Side-chain changes in a nanobody against a HicB family protein

The target was a putative RNase H-like HicB family nuclease from Alphaproteobacteria, possibly a single domain of it. Its binding site was a largely hydrophobic surface built from helices, strands and adjoining loop residues.

Target sequence: MLYYGILDGSGEVWGVRIPDLPGCHGGGATAAAAIADALTAAAEWIGDGEAPQPRPMVEVVALAEAGDVVVMVPVQRDAGL

Starting nanobody sequence: QVQLQESGGGLVQAGGSLRLSCAASGSISSPWDLGWYRQAPGKEREFVAGIPNEDTTKYADSVKGRFTISRDNDTVYLQMNSLKPEDTAVYYCAALVFSVKLLVIIFPYWGQGTQVTVSS

This is the structural model for those sequences.
């Protein structure tokens, strides 16, 4: 499953939100740390539940504000058994 | 840095046509994806049409068959036919710049927007 997140922040305060996983956030003191935390948070958010269908990249870009960037958030799962 | 300049918005009656243009410029040496987005009053911004550099053109379902995106180098056009009041929005040009070193990161650059108003 390939989700897209929205990274924002500056200095030592960075965050990633994942629109297809409402309430799923990653954070960190650097952009890279926030992205890494978001990968873990996405896996934990889904847990043993059914993973939502990811929206296309361009639909996530539509939600980004000035200064935001969009990042890939791959999540390994066994697809729908 | 990427700079985007939109033009071609305005007021038109339902069933009419408009053509939007967007010139992208900047100090980017690699290809970039160009596209159009729109935001109606009280709604989230939504994707309208895009020309990925190495993929087929894409359209939102709500505009398929009525809108046509085209590209000439770093200028992108949106031909809007059979316009409906529901198409009323601010239309934004966007350039997507990709960085694929350690992570795949997409840098969106936005124009200032151009108003399209469709009256019945």
């Amino acid at each position: 499953m390939l989700y897209y997140g929205i990274l924002d922040g500056s200095g030592e305060v960075w965050g990633v939100r994942i629109p297809d996983l409402p309430g799923c956030h990653g954070g960190g003191a650097t952009a890279a740390a926030a992205i890494a935390d978001a990968l873990t948070a996405a896996a934990e958010w889904i847990g043993d539940g059914e993973a939502p269908q990811p929206r296309p990249m361009v639909e996530v870009v539509a939600l980004a504000e000035a200064g935001d960037v969009v990042v890939m958030v791959p999540v390994q799962r066994d697809a729908g058994l | 840095q990427v700079q985007l300049q939109e033009s071609g918005g305005g007021l038109v009656q339902a069933g009419g046509s408009l053509r939007l243009s967007c010139a992208a410029s900047g100090s980017i040496s690699s290809p970039w994806d160009l596209g159009w987005y729109r935001q109606a009053p009280g709604k989230e911004r939504e994707f309208v049409a895009g020309i990925p550099n190495e993929d087929t053109t894409k359209y939102a379902d709500s505009v398929k068959g009525r809108f046509t995106i085209s590209r000439d180098n770093d200028t992108v056009y949106l031909q809007m036919n059979s316009l409906k009041p529901e198409d009323t929005a601010v239309y934004y040009c966007a350039a997507l710049v990709f960085s694929v070193k350690l992570l795949v990161i997409i840098f969106p650059y936005w124009g200032q927007g151009t108003q399209v108003t469709v009256s019945s």

Residues were numbered sequentially along each chain, not by an antibody convention. At the start, the binder's third hypervariable loop, CDR3, ran beside a target strand, with Val104 and Ile106 forming backbone hydrogen bonds to target Met72 and Val70. Binder framework residues Tyr37, Glu44, Arg45, Phe47 and Trp110 met the target helix carrying Val58, Val61, Ala62 and Leu63. All structures and binding effects were computed, not measured.

1. Ser99Val + Ile105Leu was predicted to be favorable, and this candidate became the running best. In CDR3, Leu105 kept isoleucine's contact with target Val69 and also reached Val71, although binder Leu103 loosened from target Ile35. Position 99 made no steady contact either way. Broader hydrophobic coverage of the strand may have helped, but neither substitution was tested alone.

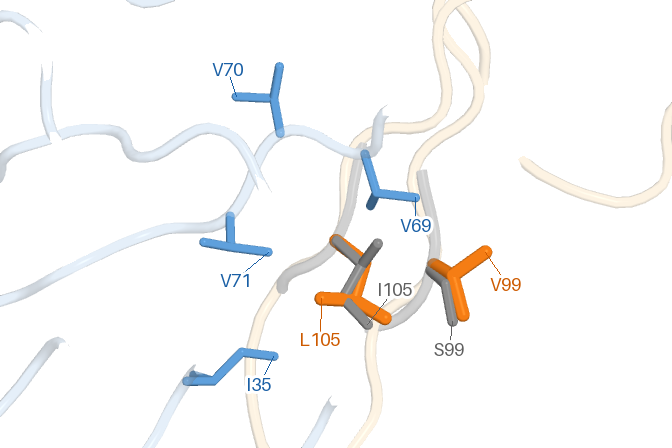
Ile105Leu and Ser99Val are shown with target Ile35 and Val69 to Val71, with old side chains gray, new ones orange and target residues blue. Throughout, dashed lines are the polar contacts of just the one model drawn; the text counts only contacts that most of the models share.

2. With Ile106Leu + Phe107Arg, engagement was expected to be severely impaired. Ile106 had nestled against target Tyr4, Met57 and Val70; leucine kept only Met57 and the backbone bond. Arg107 gave up phenylalanine's packing against target Val69 and merely grazed Gly67 and Asp68. The binder also lost its backbone bond to target Met72 and its other contacts with Met57.

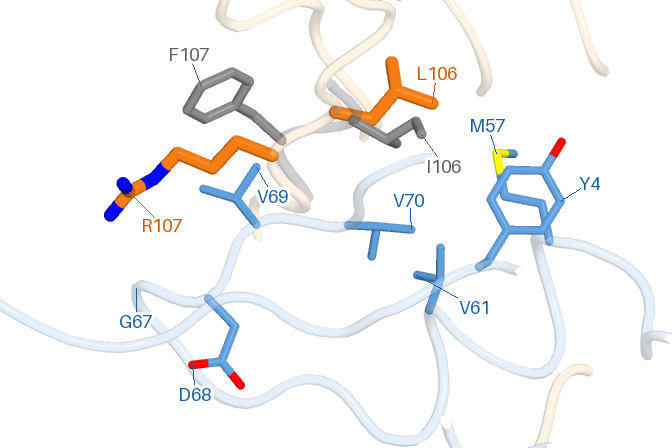
Ile106Leu and Phe107Arg are shown with target Tyr4, Met57 and Gly67 to Val70.

3. In the Val104Met + Ile106Tyr variant, the modelled interaction was greatly weakened. Both backbone bonds survived, but Met104 no longer rested against target Met72, and Tyr106 exchanged target Tyr4 for Met72. Binder Phe98 also left target Met57, suggesting that the larger side chains fitted poorly.

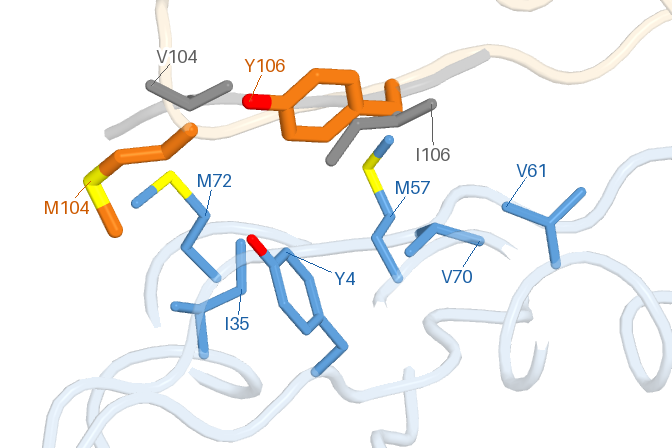
Val104Met and Ile106Tyr appear with target Tyr4, Met57, Val70 and Met72.

4. The binder bearing Leu103Asp + Phe107Met was predicted to engage less tightly than the running best. Asp103 lost leucine's light touch on target Ile35 and Met72, Met107 only brushed target Val69, and binder Leu96 left target Met57. A carboxylate probably suited this nonpolar area poorly, though either substitution could have been responsible.

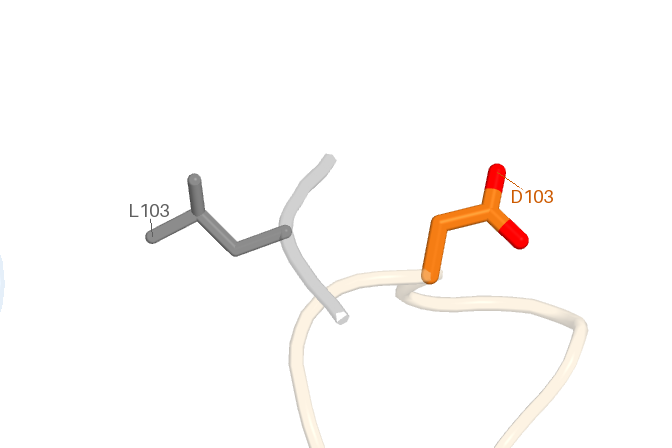
Leu103Asp is shown with the old binder laid onto the new pose and no target residue near enough to draw.

5. Asp55Gly + Leu103Val was computed to be favorable, and both substitutions were carried into the new running best. Val103 settled against target Ile35, which leucine had only skimmed, and framework Tyr37 gained a hydrogen bond to the backbone of target Val58. Position 55, in CDR2, had no steady contact before or after. The compact valine may have fitted better, but an indirect effect of glycine remained possible.

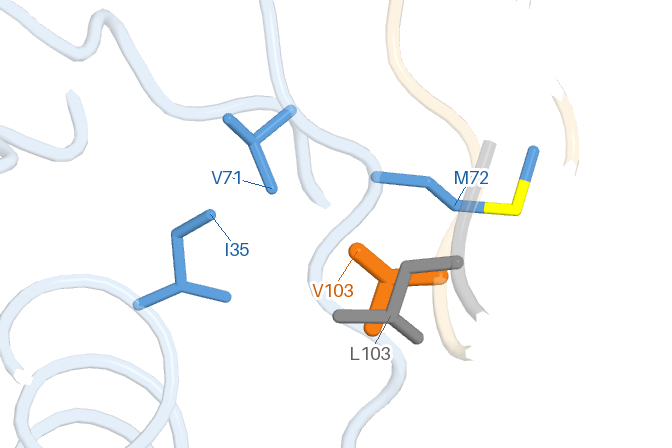
Leu103Val is shown with target Ile35, Val71 and Met72.

6. With Leu102Asp + Pro108Val, engagement was expected to be preserved, and the running best stood. CDR3 position 102 made no steady contact, which may explain why a charge was tolerated. Val108 firmed up proline's glancing contact with target Val61, and binder Trp110 gained a hydrogen bond to the backbone of target Ala64, but binder Leu96 lost target Met57.

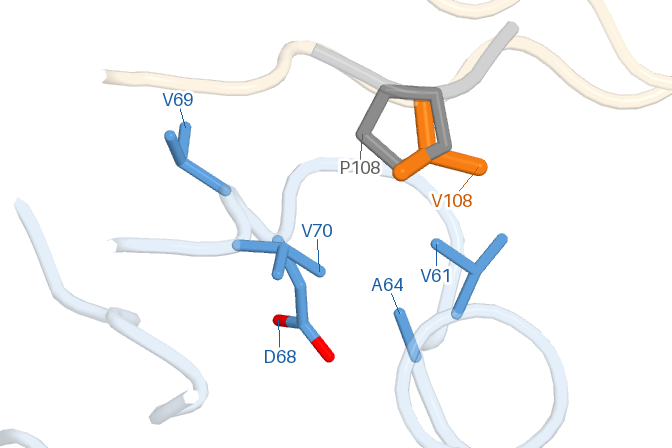
Pro108Val appears with target Val61, Ala64, Asp68 and Val69.

7. In the Leu105Gln + Phe107Leu variant, the modelled interaction was about unchanged, and the pair was not kept. Gln105 still lay across target Val69 and Val71, presumably using its methylene groups, and Leu107 retained target Val69. An aromatic ring thus seemed unnecessary at 107.

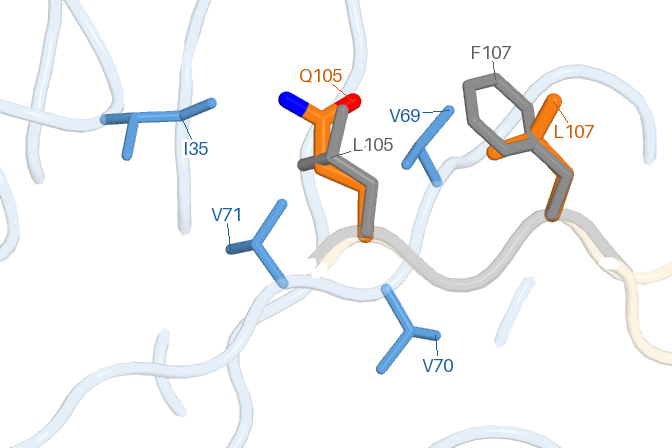
Leu105Gln and Phe107Leu are shown with target Ile35 and Val69 to Val71.

8. The binder bearing Ile106Leu + Pro108Val was predicted to engage far less tightly than the running best. Val108 again met target Val61, but Leu106 lost target Tyr4, and framework Arg45 lost its hydrogen bonds to the backbone of target Ala62 and Ala64. Since candidate 6 had tolerated Pro108Val, leucine was the likelier cause.

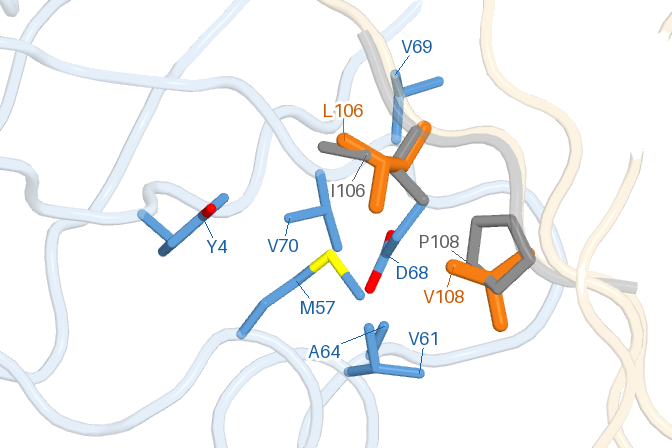
Ile106Leu and Pro108Val appear with target Tyr4, Met57, Val61 and Val70.

9. Phe107Arg + Pro108Val was predicted to be unfavorable. Val108 contacted target Val61, but Arg107 scarcely reached target Val69, and binder Leu96 lost target Met57. A charged, flexible side chain was probably a poor cover for the valine that phenylalanine had shielded.

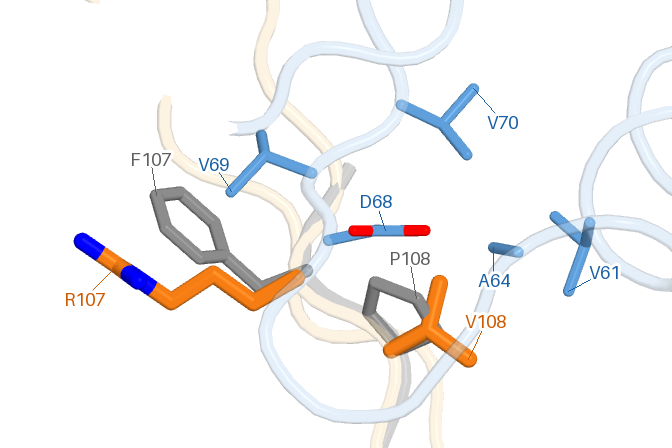
Phe107Arg and Pro108Val are shown with target Val61, Asp68 and Val69.

10. With Asp33Tyr + Ile106Leu, engagement was expected to be severely impaired. Tyr33, in CDR1, added a contact with target Val58 where aspartate had none, and Leu106 kept all of isoleucine's partners. The contacts did not explain the drop, although every candidate containing Ile106Leu fared much worse, hinting that isoleucine's branching mattered.

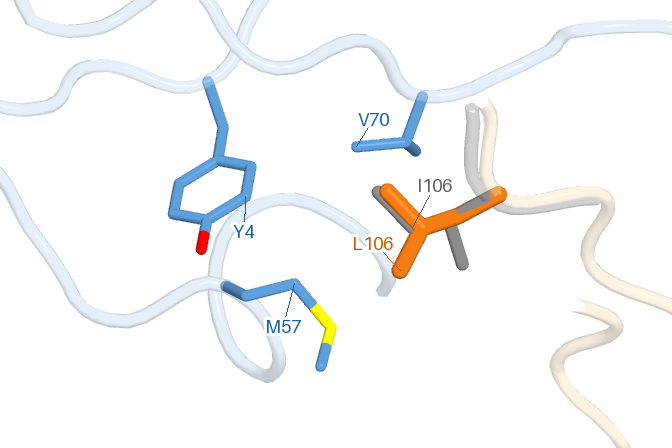
Ile106Leu appears with target Tyr4, Met57 and Val70.

11. In the Pro52Phe + Phe107Arg variant, the modelled interaction was greatly weakened. Phe52, in CDR2, newly touched target Val58, as did binder Tyr37 and Lys58, while Arg107 again had little hold on target Val69. Extra packing on the helix apparently could not offset that loss, or carried a cost of its own.

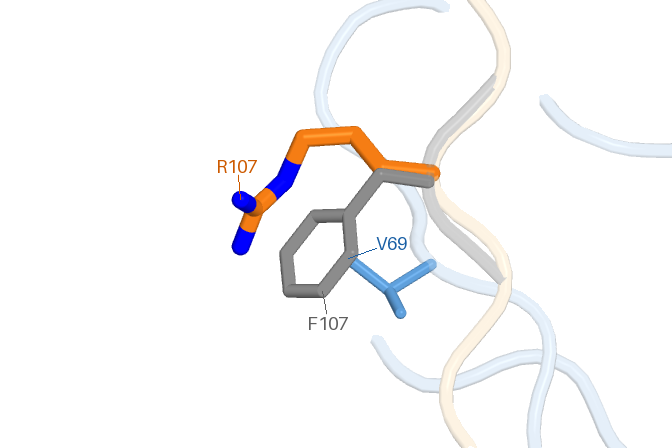
Phe107Arg is shown with target Val69.

12. The binder bearing Phe98Tyr + Leu105Tyr was predicted to engage about as tightly as the running best, which it did not replace. Tyr105 kept target Val69 and Val71 and extended to Leu7 and Ile35, whereas Tyr98, also in CDR3, largely withdrew from target Met57. Gain and loss may have cancelled.

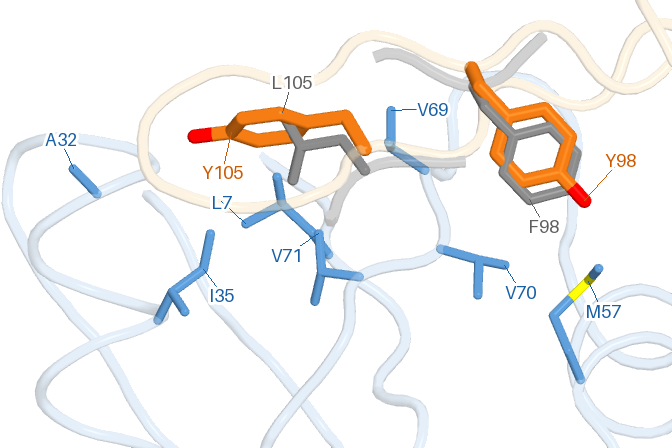
Phe98Tyr and Leu105Tyr appear with target Leu7, Ile35, Met57, Val69 and Val71.

13. Val104Gln + Phe107Leu had essentially no predicted effect and was not kept. Gln104 retained both the backbone bond and the packing with target Met72, and Leu107 again covered target Val69. Binder Val103 shifted from target Ile35 to Met72, and binder Tyr37 lost its bond to target Val58. Position 104 may have accepted a polar residue because it worked partly through its backbone.

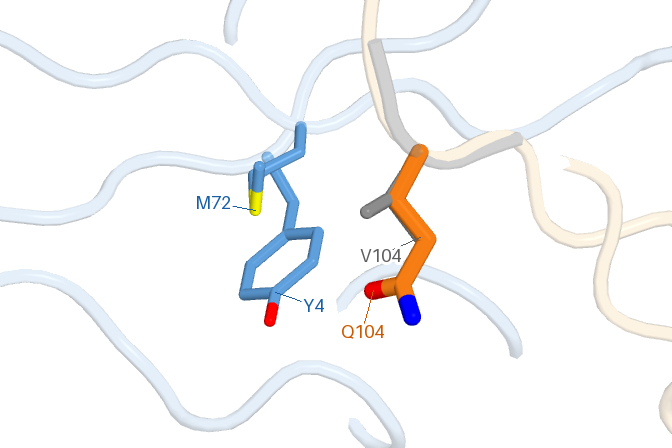
Val104Gln is shown with target Tyr4 and Met72.

14. With Phe107Thr + Pro108Tyr, engagement was expected to be severely impaired. The binder could not be placed reliably, so its new contacts were unknown. Threonine may have been too small and polar to cover target Val69, or tyrosine too bulky for proline's place beside target Val61.

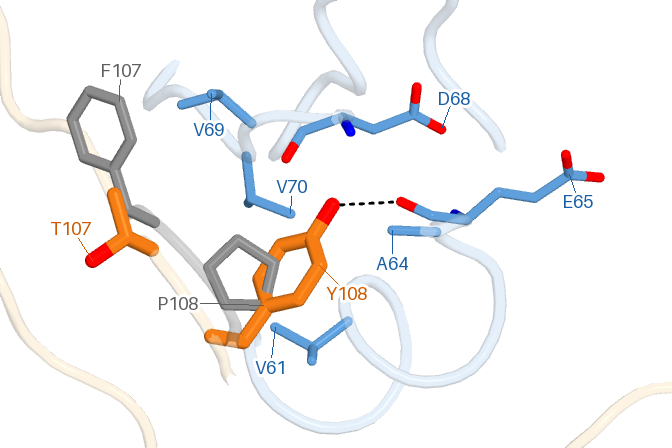
Phe107Thr and Pro108Tyr appear with target Val61, Ala64, Asp68 and Val69.

15. In the Val104Tyr + Ile106Asn variant, the modelled interaction was greatly weakened. No trustworthy arrangement of the complex emerged. A polar amide would plausibly be a poor replacement for isoleucine among target Tyr4, Met57 and Val70, though a large ring beside target Met72 could also have contributed.

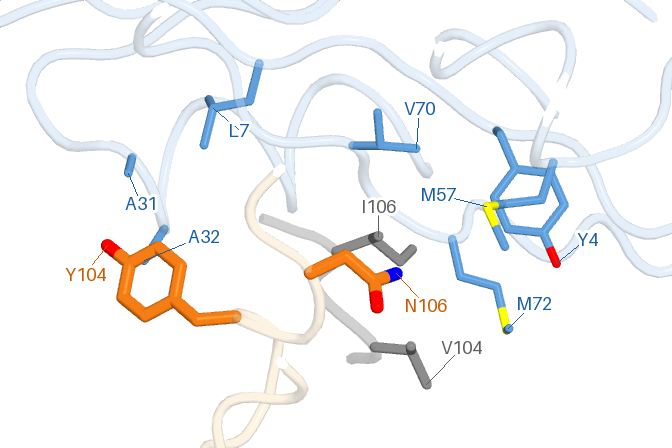
Val104Tyr and Ile106Asn are laid onto the earlier design's pose, with target Tyr4, Met57, Val70 and Met72.

16. The binder bearing Leu96Glu + Leu105Phe was predicted to engage far less tightly than the running best. Leu96, in CDR3, had bridged target Met57 and Val61; glutamate kept only Val61, and binder Tyr37 traded its hydrogen bond to target Val58 for packing. Phe105 added target Ile35 to Val69 and Val71. Because candidate 12 had tolerated a ring at 105, a charge against the hydrophobic helix was the likelier problem.

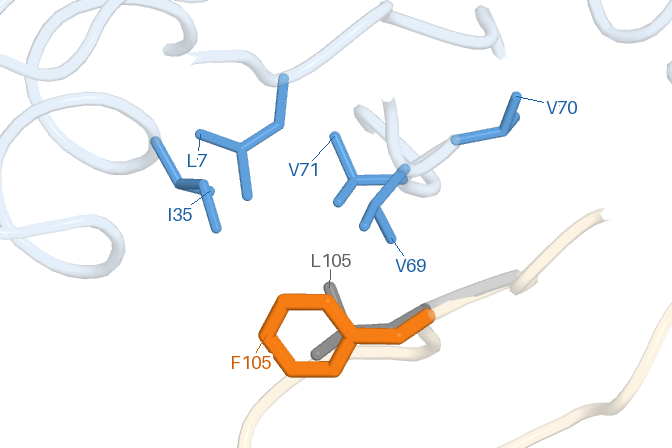
Leu105Phe is shown with target Leu7, Ile35 and Val69 to Val71.

17. Leu96Asp + Leu105Asn was predicted to be strongly unfavorable. The binding geometry was too uncertain to assign contacts. Short polar side chains had replaced the leucines facing target Met57 and Val61 on the helix and Val69 and Val71 on the strand, probably undermining both patches.

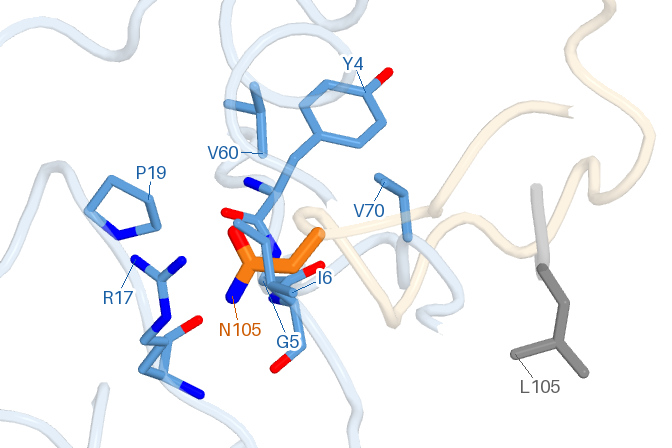
Leu105Asn is laid onto the earlier design's pose, with target Tyr4, Ile6, Val60 and Val70.

The best design overall was candidate 5, carrying Asp55Gly + Ser99Val + Leu103Val + Ile105Leu. It was predicted to bind better than the starting nanobody, and its interface was modelled with confidence.

Final sequence: QVQLQESGGGLVQAGGSLRLSCAASGSISSPWDLGWYRQAPGKEREFVAGIPNEGTTKYADSVKGRFTISRDNDTVYLQMNSLKPEDTAVYYCAALVFVVKLVVLIFPYWGQGTQVTVSS

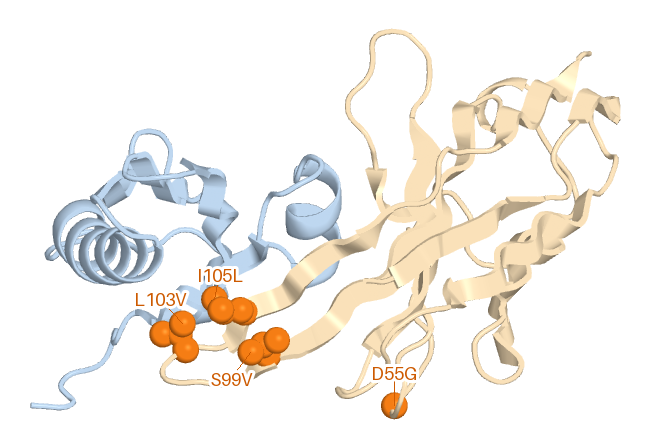
The final complex is shown with the target pale blue, the binder pale orange and side chains that differ from the start as orange spheres.

The predictions favored a binder that paired its CDR3 backbone with target Val70 and Met72 and surrounded that pairing with well-fitted hydrophobic side chains. On the binder, they favored isoleucine at 106, phenylalanine or leucine at 107, and leucine at 96, supported by Phe98, a compact Val103, and framework Tyr37, Arg45, Phe47 and Trp110 along the target helix. Positions 104 and 105 were more permissive, accepting valine or glutamine at the first and leucine, glutamine or tyrosine at the second. Because substitutions came in pairs, these preferences remained inferences. The predictions argued against replacing Ile106, even with leucine, and against placing acidic residues at 96 or 103 or arginine at 107, where the target presented nonpolar surface.